# Reading a nanobody interface against a BTB domain-containing protein

The target was a BTB domain-containing protein from Nemorhina, possibly a single domain of it.

Target sequence: MHQQFILSRSCELTQASFDALNEMRKQNVLCDVTLLVNNMEIPGHKAVLASYSPYFCAMFTESQQDRIILQGVDPHALKLLIEYLYTSTLEINKENVVDLLTAANLLQLTDVRDACCDYLRTQ

Starting nanobody, numbered sequentially rather than by an antibody scheme: QVQLVESGGGLVQAGGSLRLSCAASGFTEPPLLMAWYRQAPGKEREWVAAILVGDGYTKYADSVKGRFTISRDNAKNTVYLQMNSLKPEDTAVYYCYVISADEYWGQGTQVTVSA

Predicted complex (target, then binder):
């Protein structure tokens, strides 16, 4: 009988890996997709986007497009959501809550929608 | 059962005005945000205007700023969209949107602006 030895990394080390990927995203390093919204280009890594967003998962598994035009969302809200997918951190405030809801509905991010609703209840 | 009933749509000439109403009823938790979206044929649904129920803060899409005004009747859970200086580009189905415990959409009301 062969016994297994398993090494597991802590949650903090896993977040450090995504922080490094986020720095790569900001520097357009190893990015394989660009999101186009109005006048803004947002580079990203398909694997990261698809792992958190069912919208991106369906899109990237059905086609090999690397430039994606998004309509009907605010570019700053989309940028915040893309960064959230890497950092697990999102600031919600009065100025951005409607734009975040609109973008979260497009990307099918139910946790963001729920957080926006929680924010509104405290107001 | 939550119901959102839009009214006030119709046909109007460019430069004209319309006032949309959305009567919201059946909520078990109070509305938190009320808004209007619109969808023109062949286009994505887009946000137009929103009002936060708590303090009355309003925000508008750039394409309608200065022409449209969102307001609500605090006593009735009714939200309005006053649309002035209408343009053919404003032609769309206008949807009421409300957040409370969940999100809710109205059935839509048609606004047609002729040249």

Every structure and effect described here came from computational prediction, and none was measured.

## The CDR2 and CDR3 loops

In trial 1, the binder with Gly54Ser in CDR2 was predicted to bind about as avidly as the starting design, which served as the first template (the best design so far). Serine adds a small polar side chain and restricts the backbone more than glycine does. Neither version could be placed reliably on the target, and the template stayed unchanged.

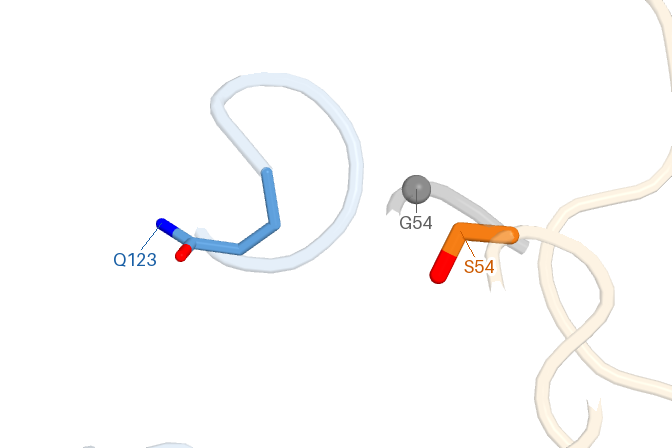
Gly54Ser near target Gln123, with the old side chain in gray, the new one in orange and target residues in blue. Each close-up shows one of several predicted models, with close polar atoms joined by dashes; some don't hold up in repeat predictions, and the text doesn't count them.

Trial 2 made Asp55Gly/Asp102Ser, and modelled target engagement was reduced relative to the template. The pair removed a negative charge from each of CDR2 and CDR3. Without a dependable pose, the decline could not be traced to a contact or to either substitution.

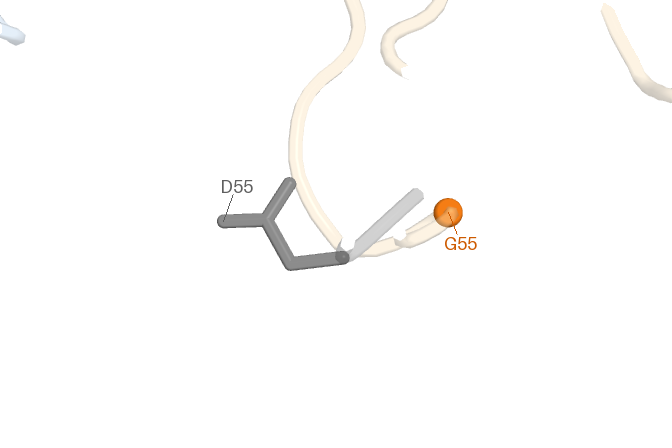
Asp55Gly, with the old binder laid onto the new pose and no target residue close enough to draw.

Introducing Ile99Tyr into CDR3 in trial 3 lowered predicted binding. A branched aliphatic side chain became a larger aromatic one with a hydroxyl. It may have been too bulky for the position, although both binders were placed too uncertainly to show this.

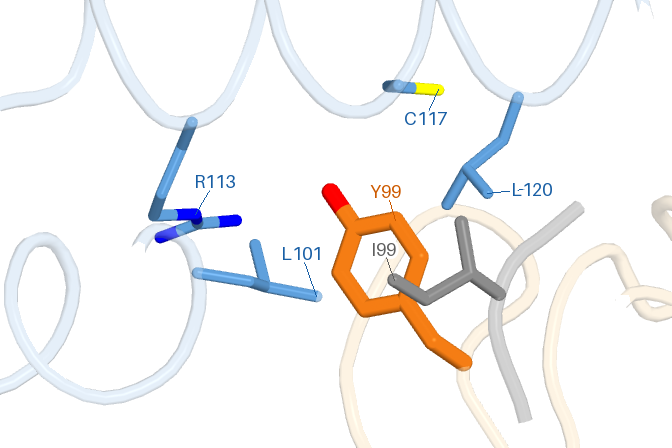
Ile99Tyr with target Leu101, Arg113, Cys117 and Leu120.

Trial 4, Leu52Arg/Asp55Asn, came back as a predicted affinity loss. CDR2 became more positive, as a hydrophobic side chain turned basic and an acid turned into a neutral amide. No trustworthy contacts were available to say which change mattered.

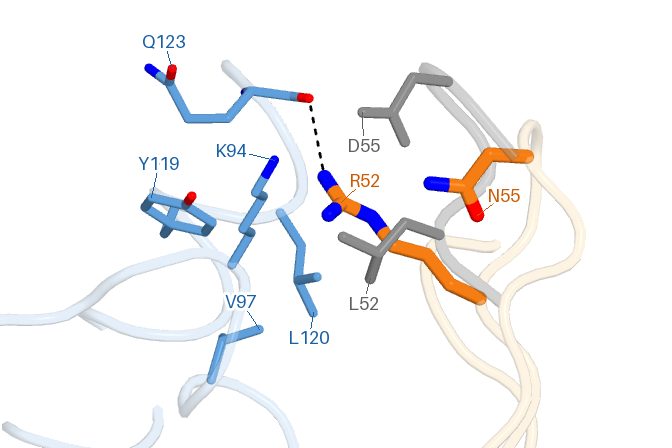
Leu52Arg/Asp55Asn with target Lys94, Val97, Tyr119, Leu120 and Gln123.

In trial 5, the Tyr57Arg/Lys59Pro variant performed worse than the template in the model. It removed an aromatic ring from CDR2, moved a positive charge and introduced a proline, which constrains the backbone. The pose remained uncertain, so the cause did too.

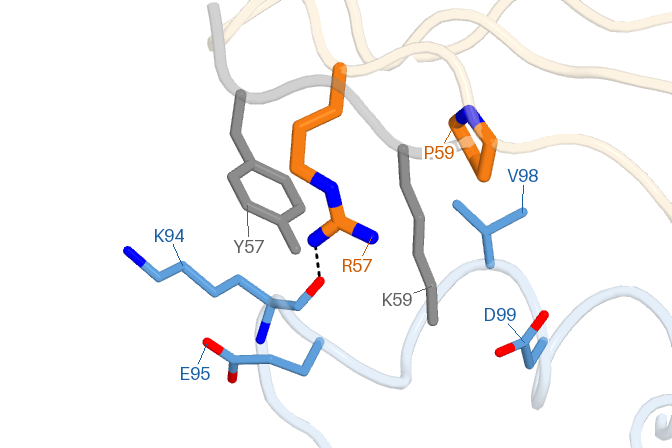
Tyr57Arg/Lys59Pro with target Lys94, Glu95, Val98 and Asp99.

Trial 6, Glu103Asp in CDR3, was computed to enhance affinity. Where the template had no settled pose, this variant had one, with binder Asp103 forming a salt bridge to Arg113 on a target helix. Aspartate keeps the charge of glutamate on a side chain one methylene shorter, so the gain plausibly came from better placement or lower flexibility of the carboxylate. This variant became the template.

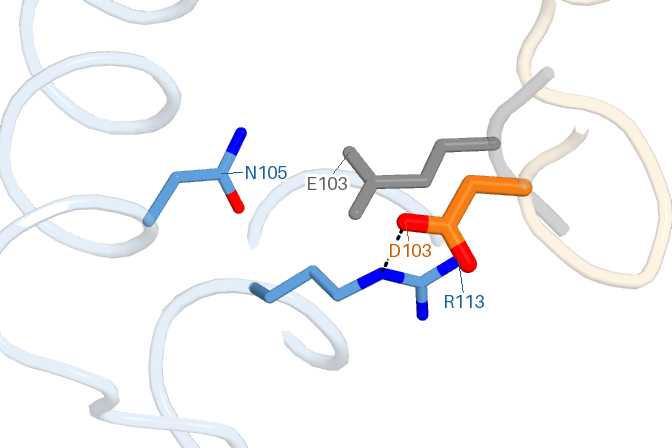
Glu103Asp with target Asn105 and Arg113.

## CDR1 and its neighboring loops

In trial 7, the binder with Glu29Asp in CDR1 was expected to bind less avidly than the template. Neither acid held a consistent contact with the target, so the contacts did not explain the result. The same shortening that had helped at position 103 did not transfer to this site.

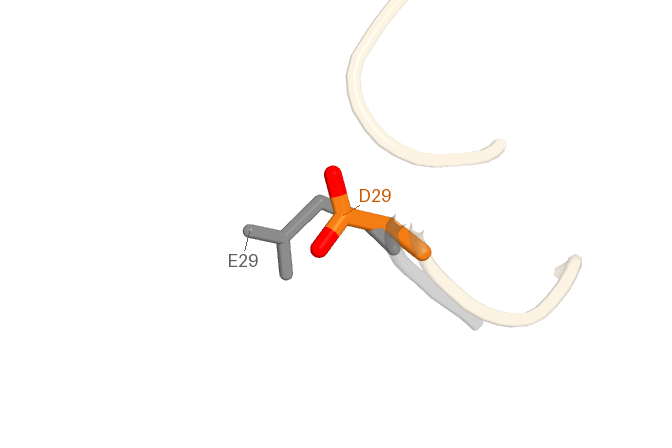
Glu29Asp, with no target residue close enough to draw.

Trial 8 made Leu32Tyr/Asp55Trp, and predicted engagement was greatly reduced. In the template, binder Leu32 lay against target Leu120 and Arg121, while binder Asp55 formed a salt bridge with target Lys94. The variant had no reliable pose. Tyrosine may have crowded the helix surface, and tryptophan could not make the salt bridge, but the trial did not separate these effects.

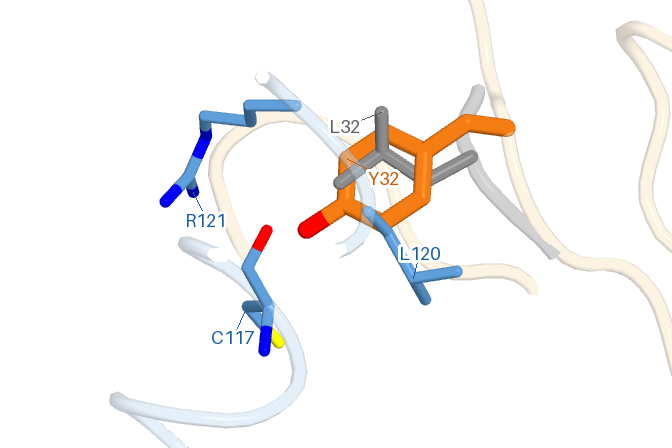
Leu32Tyr with target Cys117, Leu120 and Arg121, the variant laid onto the earlier design's pose.

Introducing Tyr57Asn into CDR2 in trial 9 left predicted binding about the same. The tyrosine had only grazed target Lys94, and the asparagine made no lasting contact. Elsewhere, binder Trp47 lost its packing with target Val98, binder Asp55 its salt bridge with target Lys94, and binder Lys59 its hydrogen bond to the backbone of target Glu95. Those contacts apparently contributed little at this stage. The template was kept.

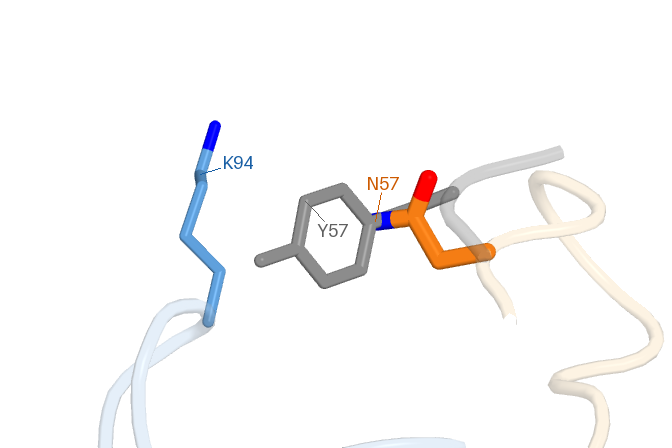
Tyr57Asn with target Lys94.

Trial 10, Asp102Lys in CDR3, registered as a loss of computed affinity. Binder Asp102 had no stable partner on the target, yet reversing its charge left the pose uncertain. An acid here may complement nearby target Arg113 at a distance, or help shape the loop. Either inference would also fit trial 2, where serine replaced it as part of a pair.

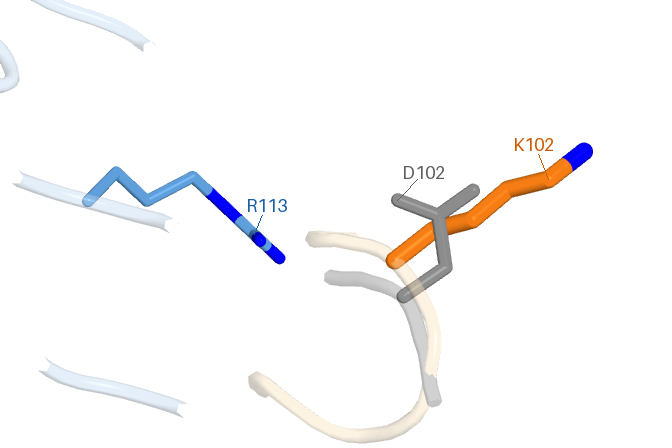
Asp102Lys with target Arg113.

In trial 11, the Leu32Met variant fared worse than the template in the prediction. The CDR1 leucine had rested on target Leu120 and Arg121, whereas the methionine variant could not be placed with confidence. Methionine is also hydrophobic but is unbranched and more flexible, which suggested that shape mattered here as well as hydrophobicity.

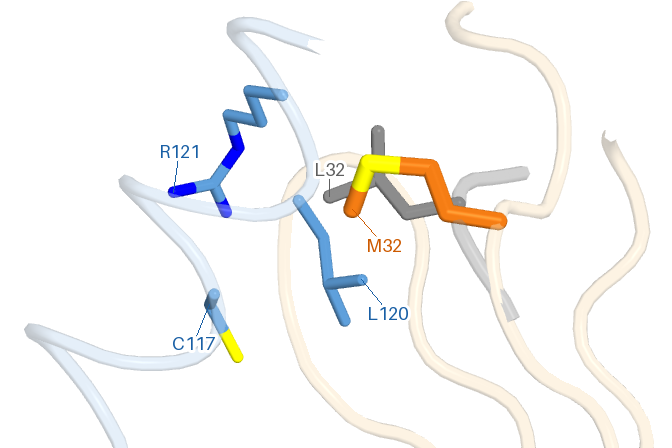
Leu32Met with target Cys117, Leu120 and Arg121.

Trial 12, Leu33Ile in CDR1, was modelled as lowering affinity. Binder Leu33 had made only light contact with target Val98, Leu101 and Leu120, but its isomer left the binder without a clear pose. Isoleucine branches closer to the backbone, which may have altered the loop or its reach toward this hydrophobic patch.

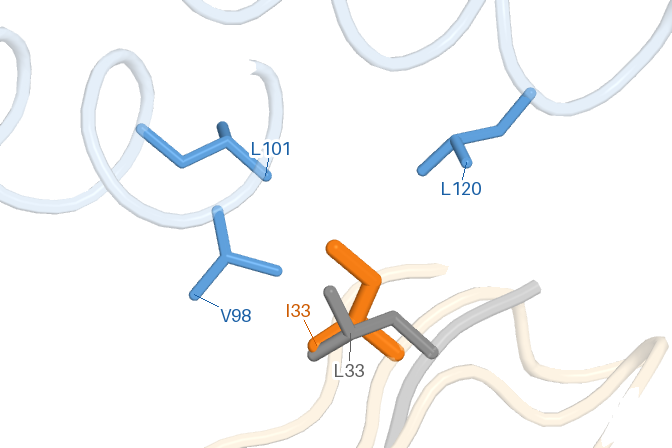
Leu33Ile with target Val98, Leu101 and Leu120.

In trial 13, the binder with Leu33Ala was predicted to bind less avidly than the template. The pose again became uncertain, and a lone methyl group probably could not reach the patch that leucine had brushed. Taken with trial 12, this suggested that even a light contact can depend on side-chain length and branching.

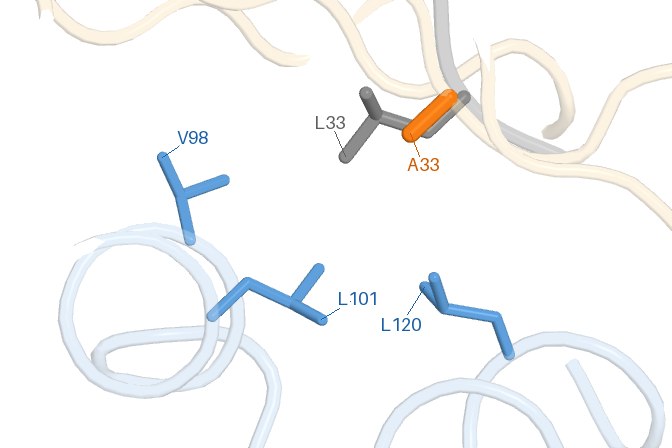
Leu33Ala with target Val98, Leu101 and Leu120.

## The binder loops along the target helices

Trial 14 made Asp103Pro in CDR3, and modelled engagement was probably reduced. The salt bridge to target Arg113 gave way to an unresolved pose. Proline both removes the charge and restricts the backbone, so either could have contributed. The template still carried only Glu103Asp.

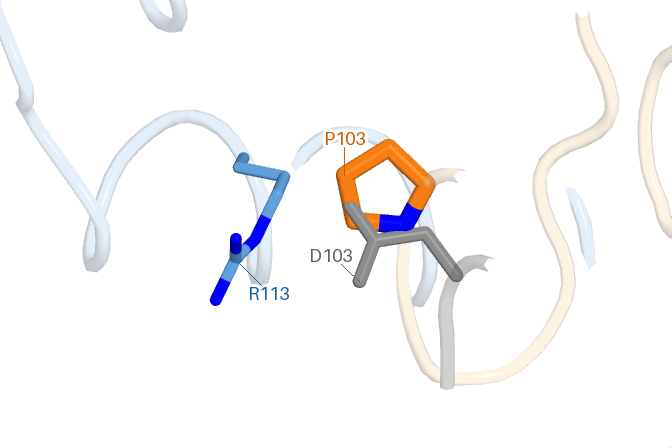
Asp103Pro with target Arg113.

Introducing Gly54Ser/Ser100Pro in trial 15 raised predicted binding by a large margin. Binder position 54 had no persistent target contact before or after. In CDR3, the backbone hydrogen bond from Ser100 to target Arg121 was replaced by packing of Pro100 against target Cys117.

CDR1 also engaged more fully: binder Glu29 gained a salt bridge with target Arg121, and binder Leu32 and Leu33 settled against target Cys117 and Val98, respectively. The Trp47, Asp55 and Lys59 contacts that the binder had shed in trial 9 disappeared here too. Proline may have stiffened CDR3 while offering a nonpolar surface to the helix. Gly54Ser alone had been neutral, but in a different template, and Ser100Pro was never tested alone, so the gain belonged to the pair. Both were carried forward.

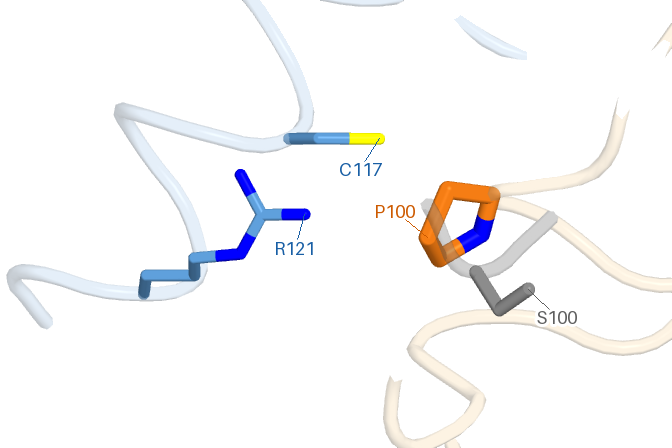
Ser100Pro with target Cys117 and Arg121, the old binder laid onto the new pose.

Trial 16, Leu32Asp/Tyr57Val, produced a large predicted affinity loss. Binder Leu32 had packed against target Cys117 and Arg121, whereas aspartate only skimmed Cys117. Binder Tyr57, which in this template lay against target Val98, became a valine with no consistent contact. Lost packing at either site could explain the decline. The new acid formed no salt bridge with target Arg121, a reminder that a nearby arginine can serve as a packing surface and need not call for an opposite charge.

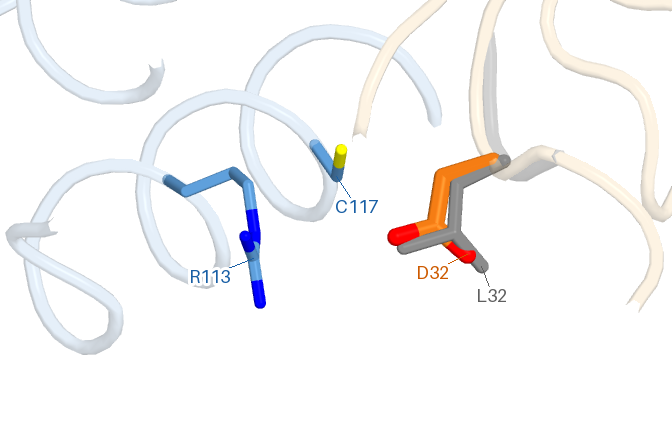
Leu32Asp with target Arg113 and Cys117, the old binder laid onto the new pose.

In trial 17, the Tyr97Gln variant performed far better than the template in the model. At the base of CDR3, tyrosine had leaned on target Asn105 and hydrogen-bonded to target Arg113. Glutamine instead hydrogen-bonded to Asn105. Both glutamine and asparagine can donate and accept hydrogen bonds, so the slimmer amide plausibly matched this polar spot better than the ring had. This variant became the template.

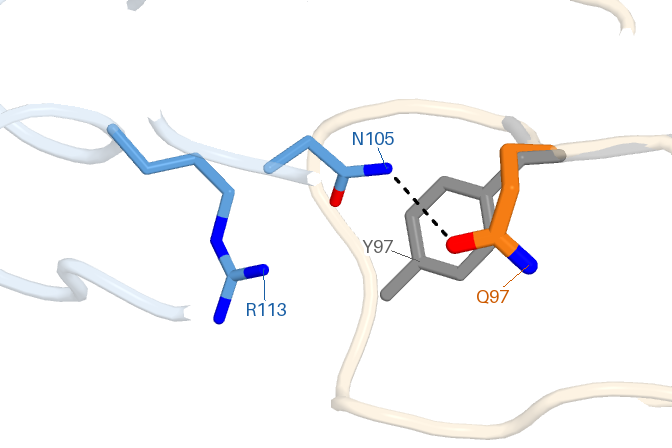
Tyr97Gln with target Asn105 and Arg113.

Trial 18, Ala101Tyr in CDR3, was computed to lower affinity sharply. Both side chains made only glancing contact with target Arg113, but the binder shifted. Its Asp55 gained a salt bridge with target Lys94, its Tyr57 packed against that same lysine, and its Pro100 backbone hydrogen-bonded to target Arg113. In exchange, binder Leu33 left target Leu101, and framework Tyr37 lost hydrogen bonds to target Asn105 and the Thr102 backbone. The larger side chain seemingly favored a pose whose new contacts did not repay the lost ones.

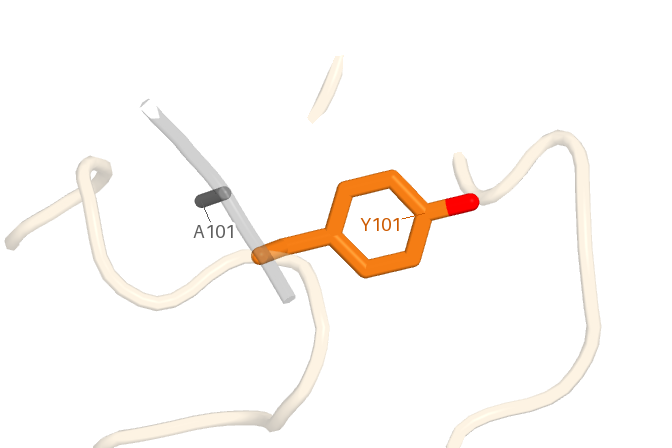
Ala101Tyr, with no target residue close enough to draw.

## The whole interface

The best design was the template from trial 17, Gly54Ser/Tyr97Gln/Ser100Pro/Glu103Asp. It was predicted to bind far better than the starting nanobody, with a confidently modelled interface.

Final sequence: QVQLVESGGGLVQAGGSLRLSCAASGFTEPPLLMAWYRQAPGKEREWVAAILVSDGYTKYADSVKGRFTISRDNAKNTVYLQMNSLKPEDTAVYYCQVIPADDYWGQGTQVTVSA

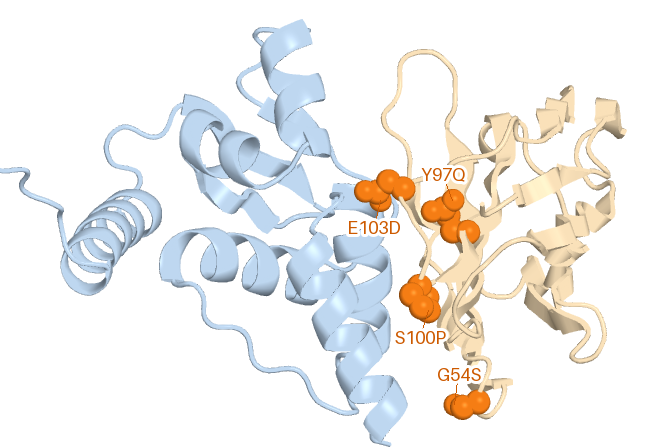
The final complex, with the target in pale blue, the binder in pale orange and the side chains that differ from the start as orange spheres.

The predictions favored nonpolar side chains along the target helices. Binder Leu32 and Pro100 covered target Cys117, binder Leu33 and Ile99 met target Leu101, and binder Leu52 and Tyr57 met target Val98. Polar partners complemented this packing: a short acid at binder position 103 for target Arg113, glutamate at 29 for target Arg121, lysine at 59 for target Asp99, and glutamine at 97 for target Asn105.

The framework also took part, although no trial tested it. Its Tyr37 hydrogen-bonded to target Asn105 and the Thr102 backbone, while its Glu44 to Trp47 stretch lay against target Met59, Thr102, Leu106 and the loop residues Gln71 and Gly72.

For this target, the predictions favored keeping leucine at binder positions 32 and 33, isoleucine at 99, a small residue at 101 and aspartate at 102 and 103, along with Gln97 and the Ser54/Pro100 pair. They disfavored tyrosine at 97, 99 or 101, lysine at 102, and even conservative substitutions at 29, 32 and 33.